Mutations in a minibinder directed at a Burkholderiales thioesterase

A phenylalanine at the end of a β-strand marked the site on the target, a thioesterase from Burkholderiales, offering both an aromatic ring for packing and a backbone for hydrogen bonding. All structures and binding outcomes described here were computed rather than measured.

Target sequence: MSEESSVCPLKVGGVFRCVMPVRWGDMDAVGHVNNTLYFKYVEEARAQCFEAEQVYFPHGRVPLLAHASFDFLKSVVYPATVAVLMTVTRIGRSSLTFDVTIEVEGEPGVPYAKGKNVVVVADRESGQSSPWTAAELEHLARFFV

Starting minibinder, 76 residues: SDDDDGLRATLNRVTDPPPGKIQRTVIVENLRTGERYEVVVQESRLERFLRIVDDYLYRVIAGEPLEEVMEEVERS

In silico complex, binder last:
């Protein structure tokens, strides 16, 4: 509660890894996973670490995606299990920046796409951002290790 | 080498949209050529727009000018 609280528990360089199977319906007509679905895979990964606990919603706060990008490098082909790797690169006052890499299970270290997300925490009603709470940072630190 | 070859897509939340609208700025970049195309898309149409973009990306990789490809996407 006091200003003497510990330093921020969330660390630059912390990694969250989320795996999910590619579904047959994810493929486009050419037989490759639709590249735009990489954004949806990351959305799922974000949901697991930002929204899974009831840290934000009882307080009228919501994490908002301010920025997402991907460089598309290789096409994923069904069947596959993708791994979404999210690495914290910057912890702002009301924002979190992380690098994102899409890999395929069985091919560690081979990027299929690389990009960046910026998440801002905001009041759900007004959309105004405000500083991360200690509880929010502690929650995120459980996932980014 | 192909280290810098490829395409980049960027989705930025528009911070001051028209009332009752949620919008994204979509930026597509050809990393090999430096070509860049920018368009504002309503959130409700974003998924469909991106799916169409993806169907056309092969043409950009094959060397078609990004602007011409993206103008065709927008007409779709």
């Amino acid at each position: 509660m006091s200003e003497e609280s510990s330093v921020c528990p969330l660390k630059v360089g912390g990694v969250f890894r989320c795996v999910m199977p590619v579904r047959w319906g994810d493929m486009d007509a050419v037989g490759h996973v639709n590249n735009t679905l990489y954004f949806k895979y990351v959305e799922e990964a974000r949901a697991q670490c930002f929204e899974a606990e009831q840290v934000y919603f009882p307080h009228g706060r919501v994490p908002l995606l301010a920025h997402a990008s991907f460089d598309f490098l290789k096409s994923v082909v069904y069947p596959a299990t993708v791994a979404v790797l999210m690495t914290v690169t910057r912890i702002g006052r009301s924002s979190l920046t992380f690098d994102v890499t899409i890999e395929v299970e069985g091919e560690p270290g081979v990027p299929y796409a690389k990009g960046k997300n910026v998440v801002v925490v905001a009041d759900r009603e007004s959309g105004q951002s405000s500083p991360w709470t200690a509880a929010e940072l502690e929650h995120l630190a459980r996932f980014f290790v | 080498s192909d280290d810098d070859d490829g395409l980049r897509a960027t989705l930025n939340r528009v911070t001051d949209p028209p009332p009752g609208k949620i919008q994204r700025t979509v930026i597509v970049e050809n990393l090999r050529t430096g070509e860049r195309y920018e368009v504002v898309v309503q959130e409700s149409r974003l998924e469909r727009f991106l799916r169409i973009v993806d169907d056309y990306l092969y043409r950009v990789i094959a060397g078609e000018p990004l602007e011409e490809v993206m103008e065709e996407v927008e007409r779709s």

That phenylalanine was F72. In the starting model, L7, A9, L11 and R13 of the binder's first strand paired backbone to backbone with target F72, F70, A68 and A66, respectively. The binder's first helix met a neighbouring patch that included target N34, N35, T36 and K40. Each variant was made from, and compared with, the running best, initially this starting design.

(1) Swapping in D54G left the design a far weaker predicted binder. In the first helix, D54 had packed against target N34 and N35 and hydrogen-bonded to the N35 backbone, despite the nearby negative charge of target D28. Glycine has no side chain for these contacts and tends to loosen helices. Either effect may have mattered in this background, but the variant could not be placed reliably on the target.

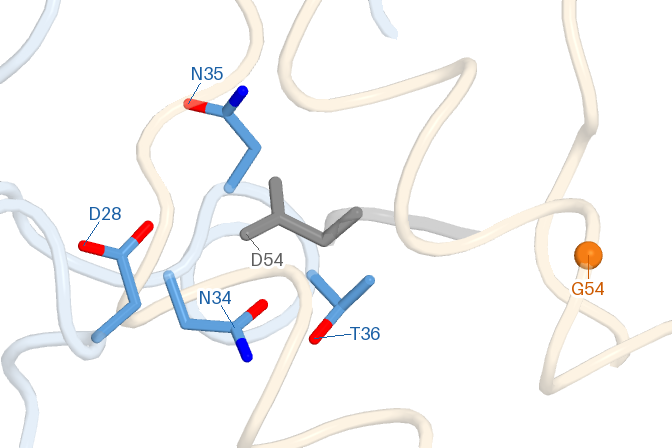
D54G overlaid on the earlier pose, with the old side chain in gray, the new residue in orange and target D28, N34, N35 and T36 in blue. Here and below, any dashes link polar atoms that lie close in one sampled model; only those that persist from model to model count as bonds in the text.

(2) Once L7Y was introduced, the predicted interaction persisted essentially unaltered. Tyrosine kept this strand position's backbone hydrogen bond with target F72 and added packing against it, while binder D54 gained a hydrogen bond to target N34. The added contacts brought no evident benefit, and leucine was retained.

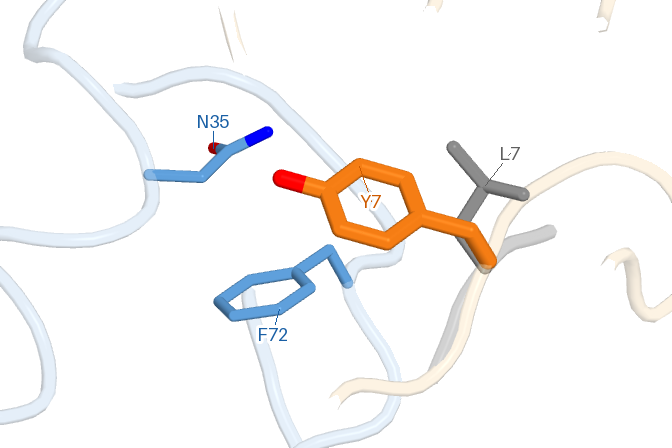
L7Y beside target N35 and F72.

(3) The L11W/N12W variant showed greatly reduced predicted binding. L11 had rested against target F39 while pairing with A68, and N12 had hydrogen-bonded to target H67. No dependable model of the complex emerged. Adjacent tryptophans may have been too bulky for the paired strand, although their effects could not be separated.

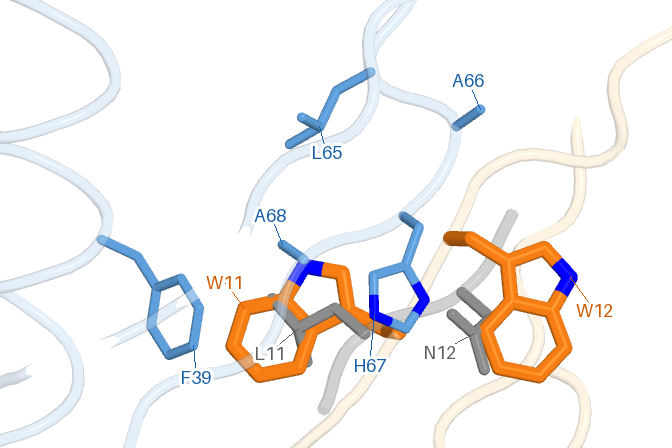
L11W and N12W with target F39 and L65 to A68.

(4) Substituting D54H made the design a much weaker binder in the prediction. Histidine removed the negative charge near target D28, but put a larger ring where aspartate had fitted against N34 and N35, and the binder's position became uncertain. Any relief of charge repulsion was apparently too small to compensate.

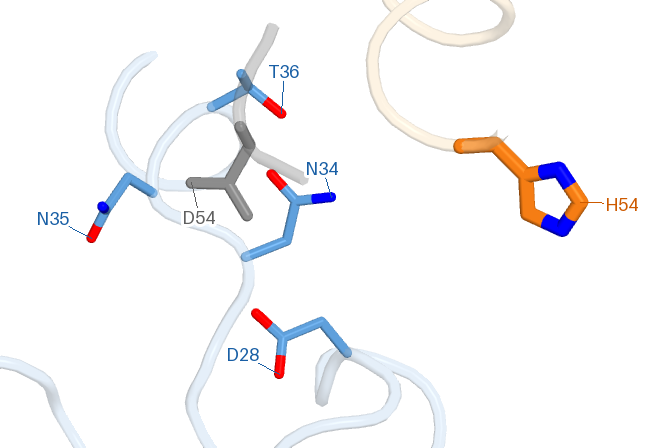
D54H overlaid on the earlier pose, near target D28, N34, N35 and T36.

(5) With L7W and R8E introduced, the computed interaction weakened sharply. L7 had paired with target F72, and R8 had formed a salt bridge with target D71. Glutamate would replace that attraction with repulsion, a plausible cause, but the new contacts could not be resolved and the tryptophan may also have contributed.

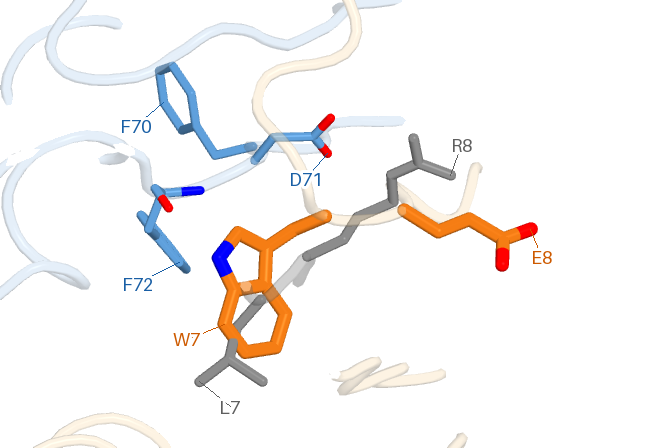
L7W and R8E overlaid on the earlier pose, along target F70, D71 and F72.

(6) The L57Y variant showed reduced predicted binding. L57, in the first helix, had made no consistent target contact, and tyrosine only grazed target N35. The contacts did not explain the loss, and the starting design remained the running best.

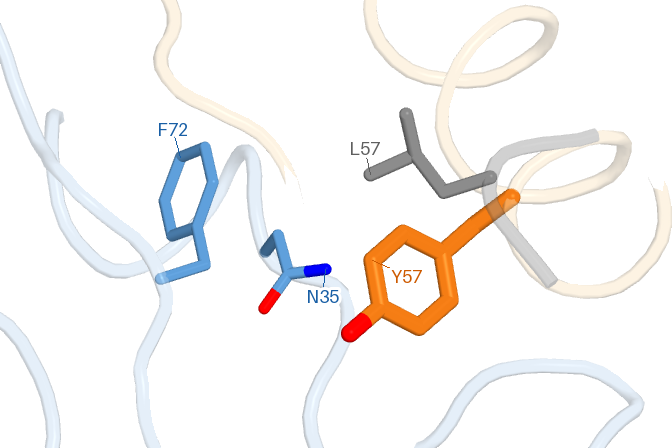
L57Y near target N35 and F72.

(7) Swapping in D5Q produced a stronger predicted binder. Aspartate, in the loop before the first strand, had held no steady contact. Glutamine hydrogen-bonded to target N35 and S75, paired with the F72 backbone and packed against F72 and L73. Its longer, neutral amide can both donate and accept hydrogen bonds, which probably helped anchor the loop. D5Q was carried forward.

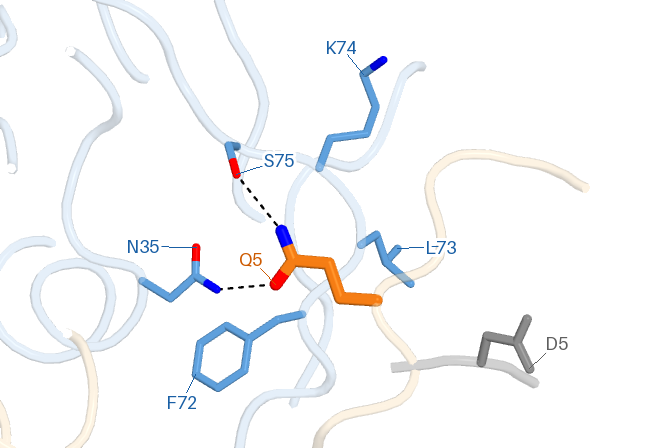
D5Q with target N35 and F72 to S75, the old binder overlaid on the new pose.

(8) Once E47D was introduced, the modelled interaction was about as strong as before. In the running best, E47 of the first helix only brushed target K40, whereas aspartate packed against it and formed a salt bridge. Such charge pairs often yield little when water competes for them. The mutation was not kept.

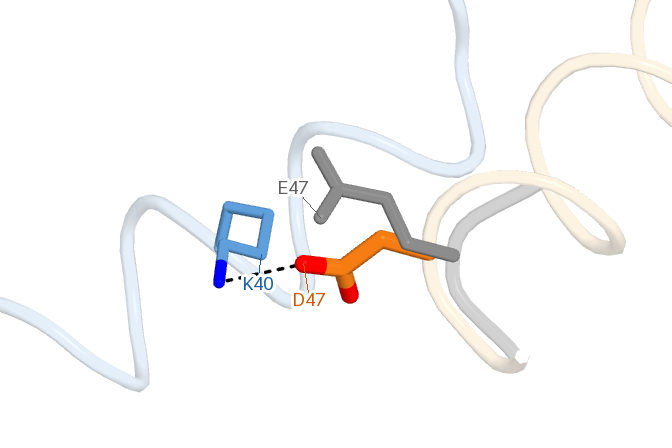
E47D beside target K40.

(9) The R8N/T10H variant showed much poorer predicted binding. In the first strand, R8 had formed the salt bridge with target D71, and T10 had packed against target S69. The variant had no well-defined bound position. Loss of the positive charge, loss of a strand-favoring threonine, or both could have been responsible.

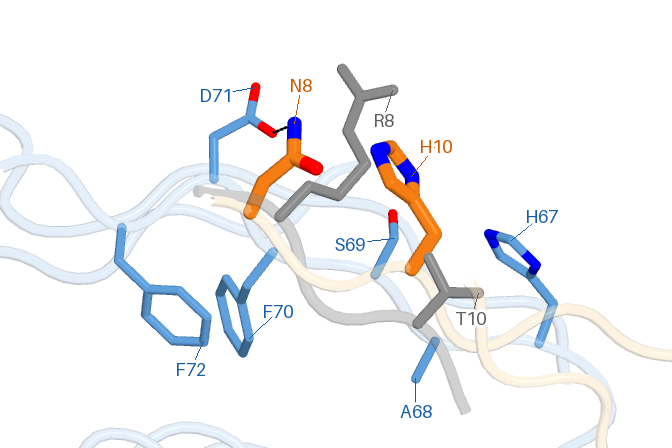
R8N and T10H along target H67 to F72.

(10) Substituting D3F left an about equally good predicted binder. This loop position gave up its salt bridge with target K74 but still packed against the lysine, and binder Y58 gained contact with target V30. Packing may have offset the lost charge pair. D3 was retained.

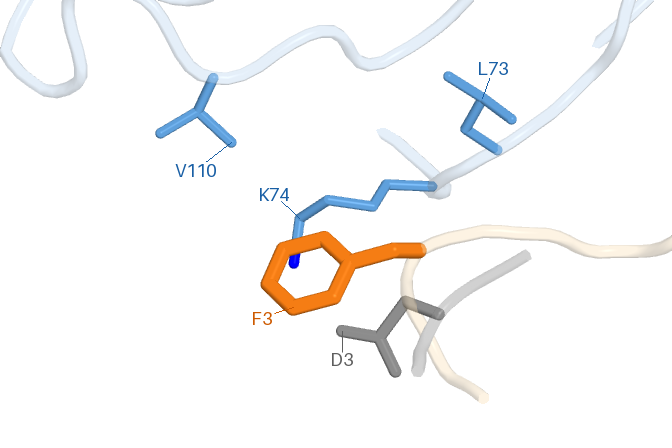
D3F with target L73, K74 and V110.

(11) When G6V and L11W were introduced, the predicted interaction weakened greatly. Tryptophan kept the backbone bond with target A68 but packed against L65 instead of F39, which binder F49 and L50 now contacted. Valine, like the loop glycine before it, scarcely met the target, yet neighbouring Q5 lost its hydrogen bond to target N35 and its pairing and packing with F72. Either mutation could have driven this rearrangement.

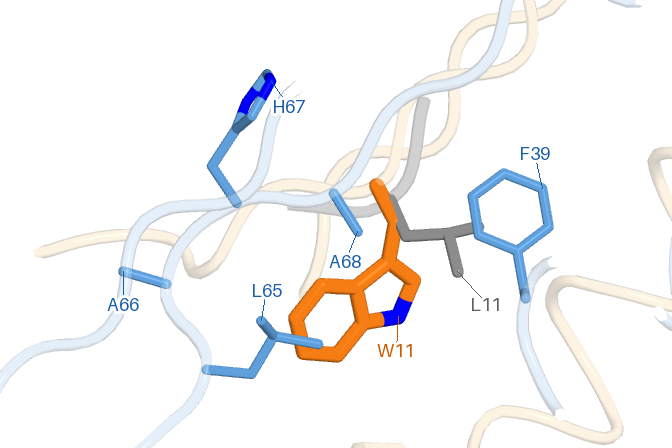
L11W with target F39 and L65 to A68.

(12) The D3Q/L11F variant showed sharply reduced binding in the prediction. Phenylalanine preserved leucine's contacts with target F39 and A68. Glutamine lost the packing and salt bridge with target K74 and only skimmed L73, while binder L50 lost its backbone hydrogen bond to target T36. Because D3F had shed the same salt bridge harmlessly, that loss alone seemed an insufficient explanation.

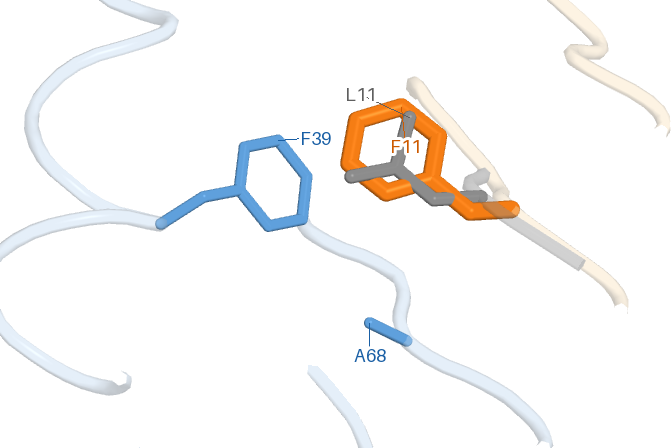
L11F beside target F39 and A68.

(13) Swapping in G6R and L11V gave a far weaker predicted binder. Valine maintained the contacts with target F39 and A68, and arginine, like glycine, hardly reached F72. Binder Q5, however, lost its backbone bond with F72, as in variant 11. The loop may have depended on glycine's conformational freedom, though neither variant isolated that change.

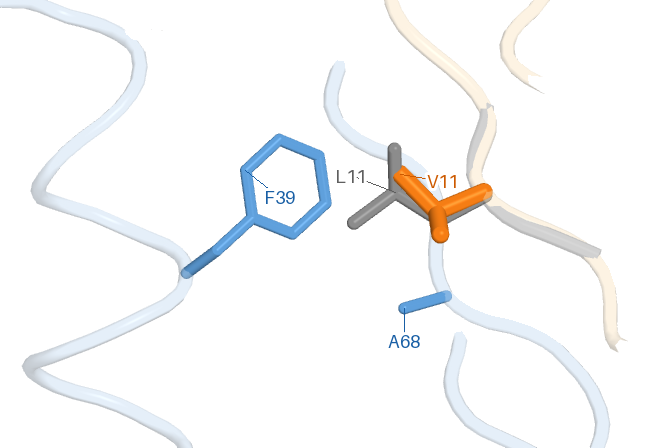
L11V beside target F39 and A68.

(14) Once R8F and D54N were introduced, the computed interaction became much weaker. Phenylalanine could not reproduce the R8 salt bridge with target D71. Asparagine resembled D54, which had packed against target N34, N35 and T36 and bonded to the N35 and T36 backbones, but it differed in charge and hydrogen bonding. Without a reliable model of the complex, the loss could not be apportioned.

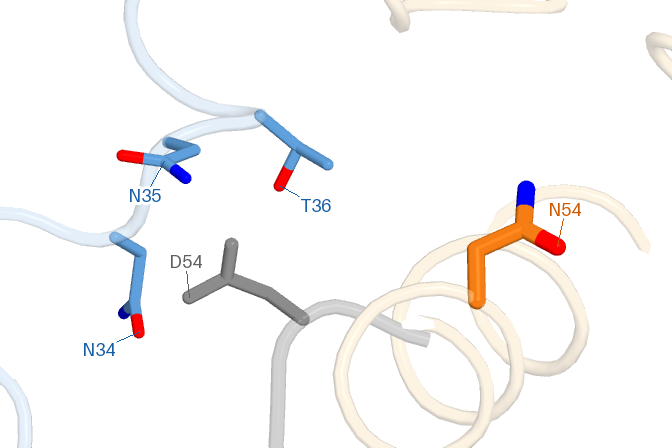
D54N overlaid on the earlier pose, near target N34, N35 and T36.

(15) The T10S/L31R variant showed greatly diminished predicted binding. T10 had lain against target S69, while L31, in a loop, had only marginal contact with target D71. The new contacts were indeterminate. Serine's lower strand preference may have played a part, but the old contacts did not account for so large an effect.

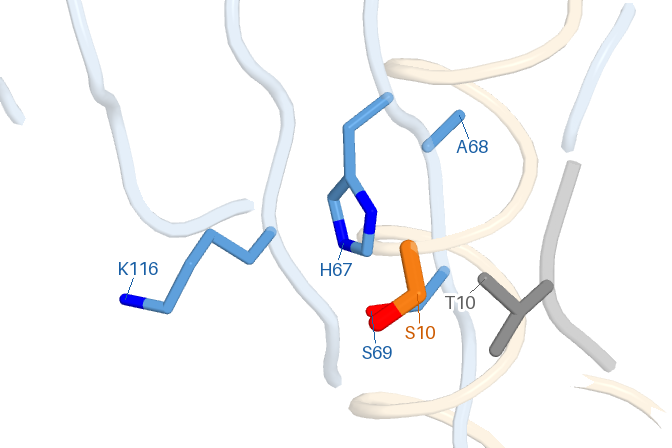
T10S overlaid on the earlier pose, with target H67, A68, S69 and K116.

(16) Substituting Q5L and A9T left predicted binding about the same. Leucine lost the hydrogen bonds to target N35 and S75, but kept the F72 pairing and the packing against F72 and L73, and added a backbone bond with L73. Threonine reproduced alanine's contacts with target F39, F70 and F72. Binder R51 gained packing against target L37, and D54 a hydrogen bond to target N35. Gains and losses apparently balanced, and neither mutation was kept.

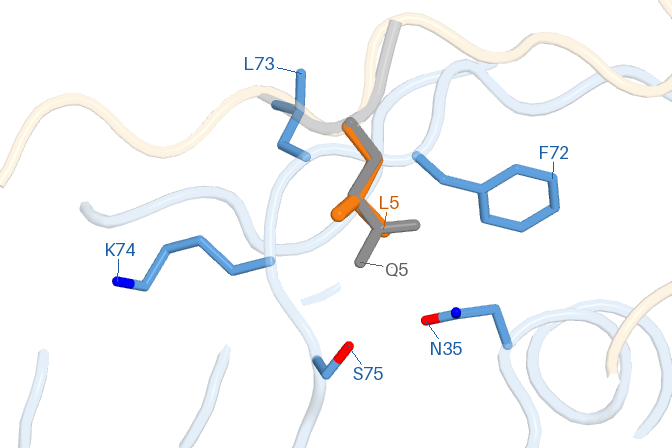
Q5L with target N35 and F72 to S75.

(17) With Q5H and G6W introduced, the predicted interaction weakened. Histidine packed along target F72 to K74 and still bonded to S75, but lost the N35 bond and shifted its backbone pairing from F72 to L73. Tryptophan remained as peripheral to F72 as glycine had been. The lost F72 pairing again suggested a displaced loop, for which either mutation could have been responsible.

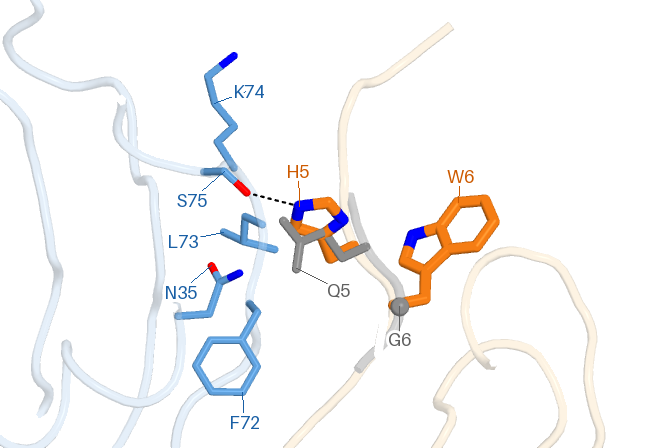
Q5H and G6W with target N35 and F72 to S75.

(18) The R24W/D54G variant showed improved predicted binding. In the second strand, R24 had hydrogen-bonded to the backbone of target L65, whereas tryptophan packed against this hydrophobic residue. Glycine removed the charge near target D28 and kept only glancing contact with N34 and T36. Binder L50 stopped packing against T36, but R51 gained a hydrogen bond to the target G25 backbone, along with packing and a backbone hydrogen bond to N34. D54G alone had been very damaging in variant 1, so W24, Q5 or both probably allowed the helix to settle differently. Both mutations were carried forward.

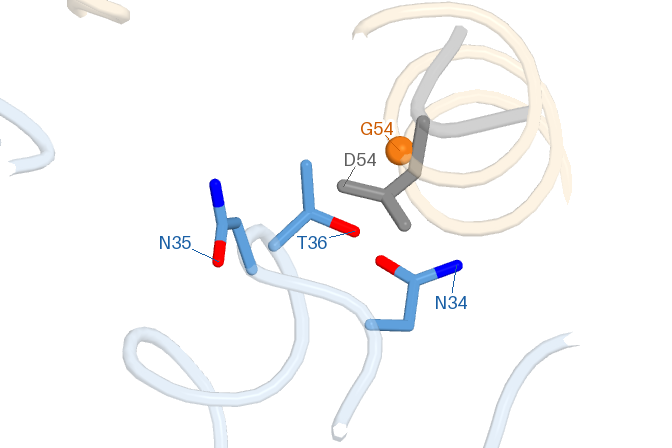
D54G near target N34, N35 and T36.

(19) Swapping in L11Q left a comparably good predicted binder. Glutamine kept the backbone bond with target A68 and packed against A68 instead of F39. A hydrophobic side chain here thus appeared dispensable, at least in this background. The running best was unchanged.

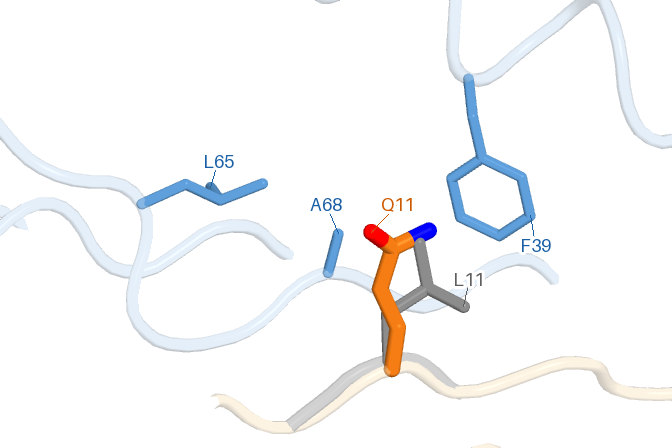
L11Q with target F39, L65 and A68.

The best design overall was variant 18, carrying D5Q, R24W and D54G. Its predicted binding was far better than that of the start, and its interface was modelled with confidence.

Final sequence: SDDDQGLRATLNRVTDPPPGKIQWTVIVENLRTGERYEVVVQESRLERFLRIVGDYLYRVIAGEPLEEVMEEVERS

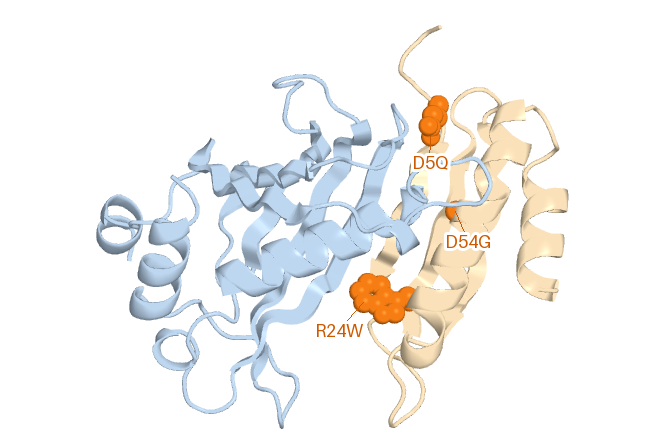
The final complex, with the target in pale blue, the binder in pale orange and side chains that differ from the start as orange spheres.

Overall, the predictions favored a binder strand paired along target A66 to F72 through positions 7, 9, 11 and 13. On that strand they favored a positive residue at 8 opposite target D71, and accepted alanine or threonine at 9 against F39 and F72. Binder T10 and N12 met target S69 and H67. Leucine or glutamine served at 11, whereas aromatic residues or valine there appeared only in much poorer double mutants, as did every replacement of R8, T10 or N12. These changes are best avoided, although none was tested alone.

Beyond the strand, the predictions favored a neutral residue at 5, glutamine or possibly leucine, that packed against target F72 and L73 and paired with the F72 backbone, with glycine kept at 6. They favored aspartate at 54 against target N34 to T36, except when glycine came with tryptophan at 24 in the Q5 background, where W24 met target L65 and R51 engaged G25 and N34. Histidine at 54 and tyrosine at 57 were disfavored, while added aromatic packing at 3 or 7 and a shorter acid at 47 offered no predicted gain.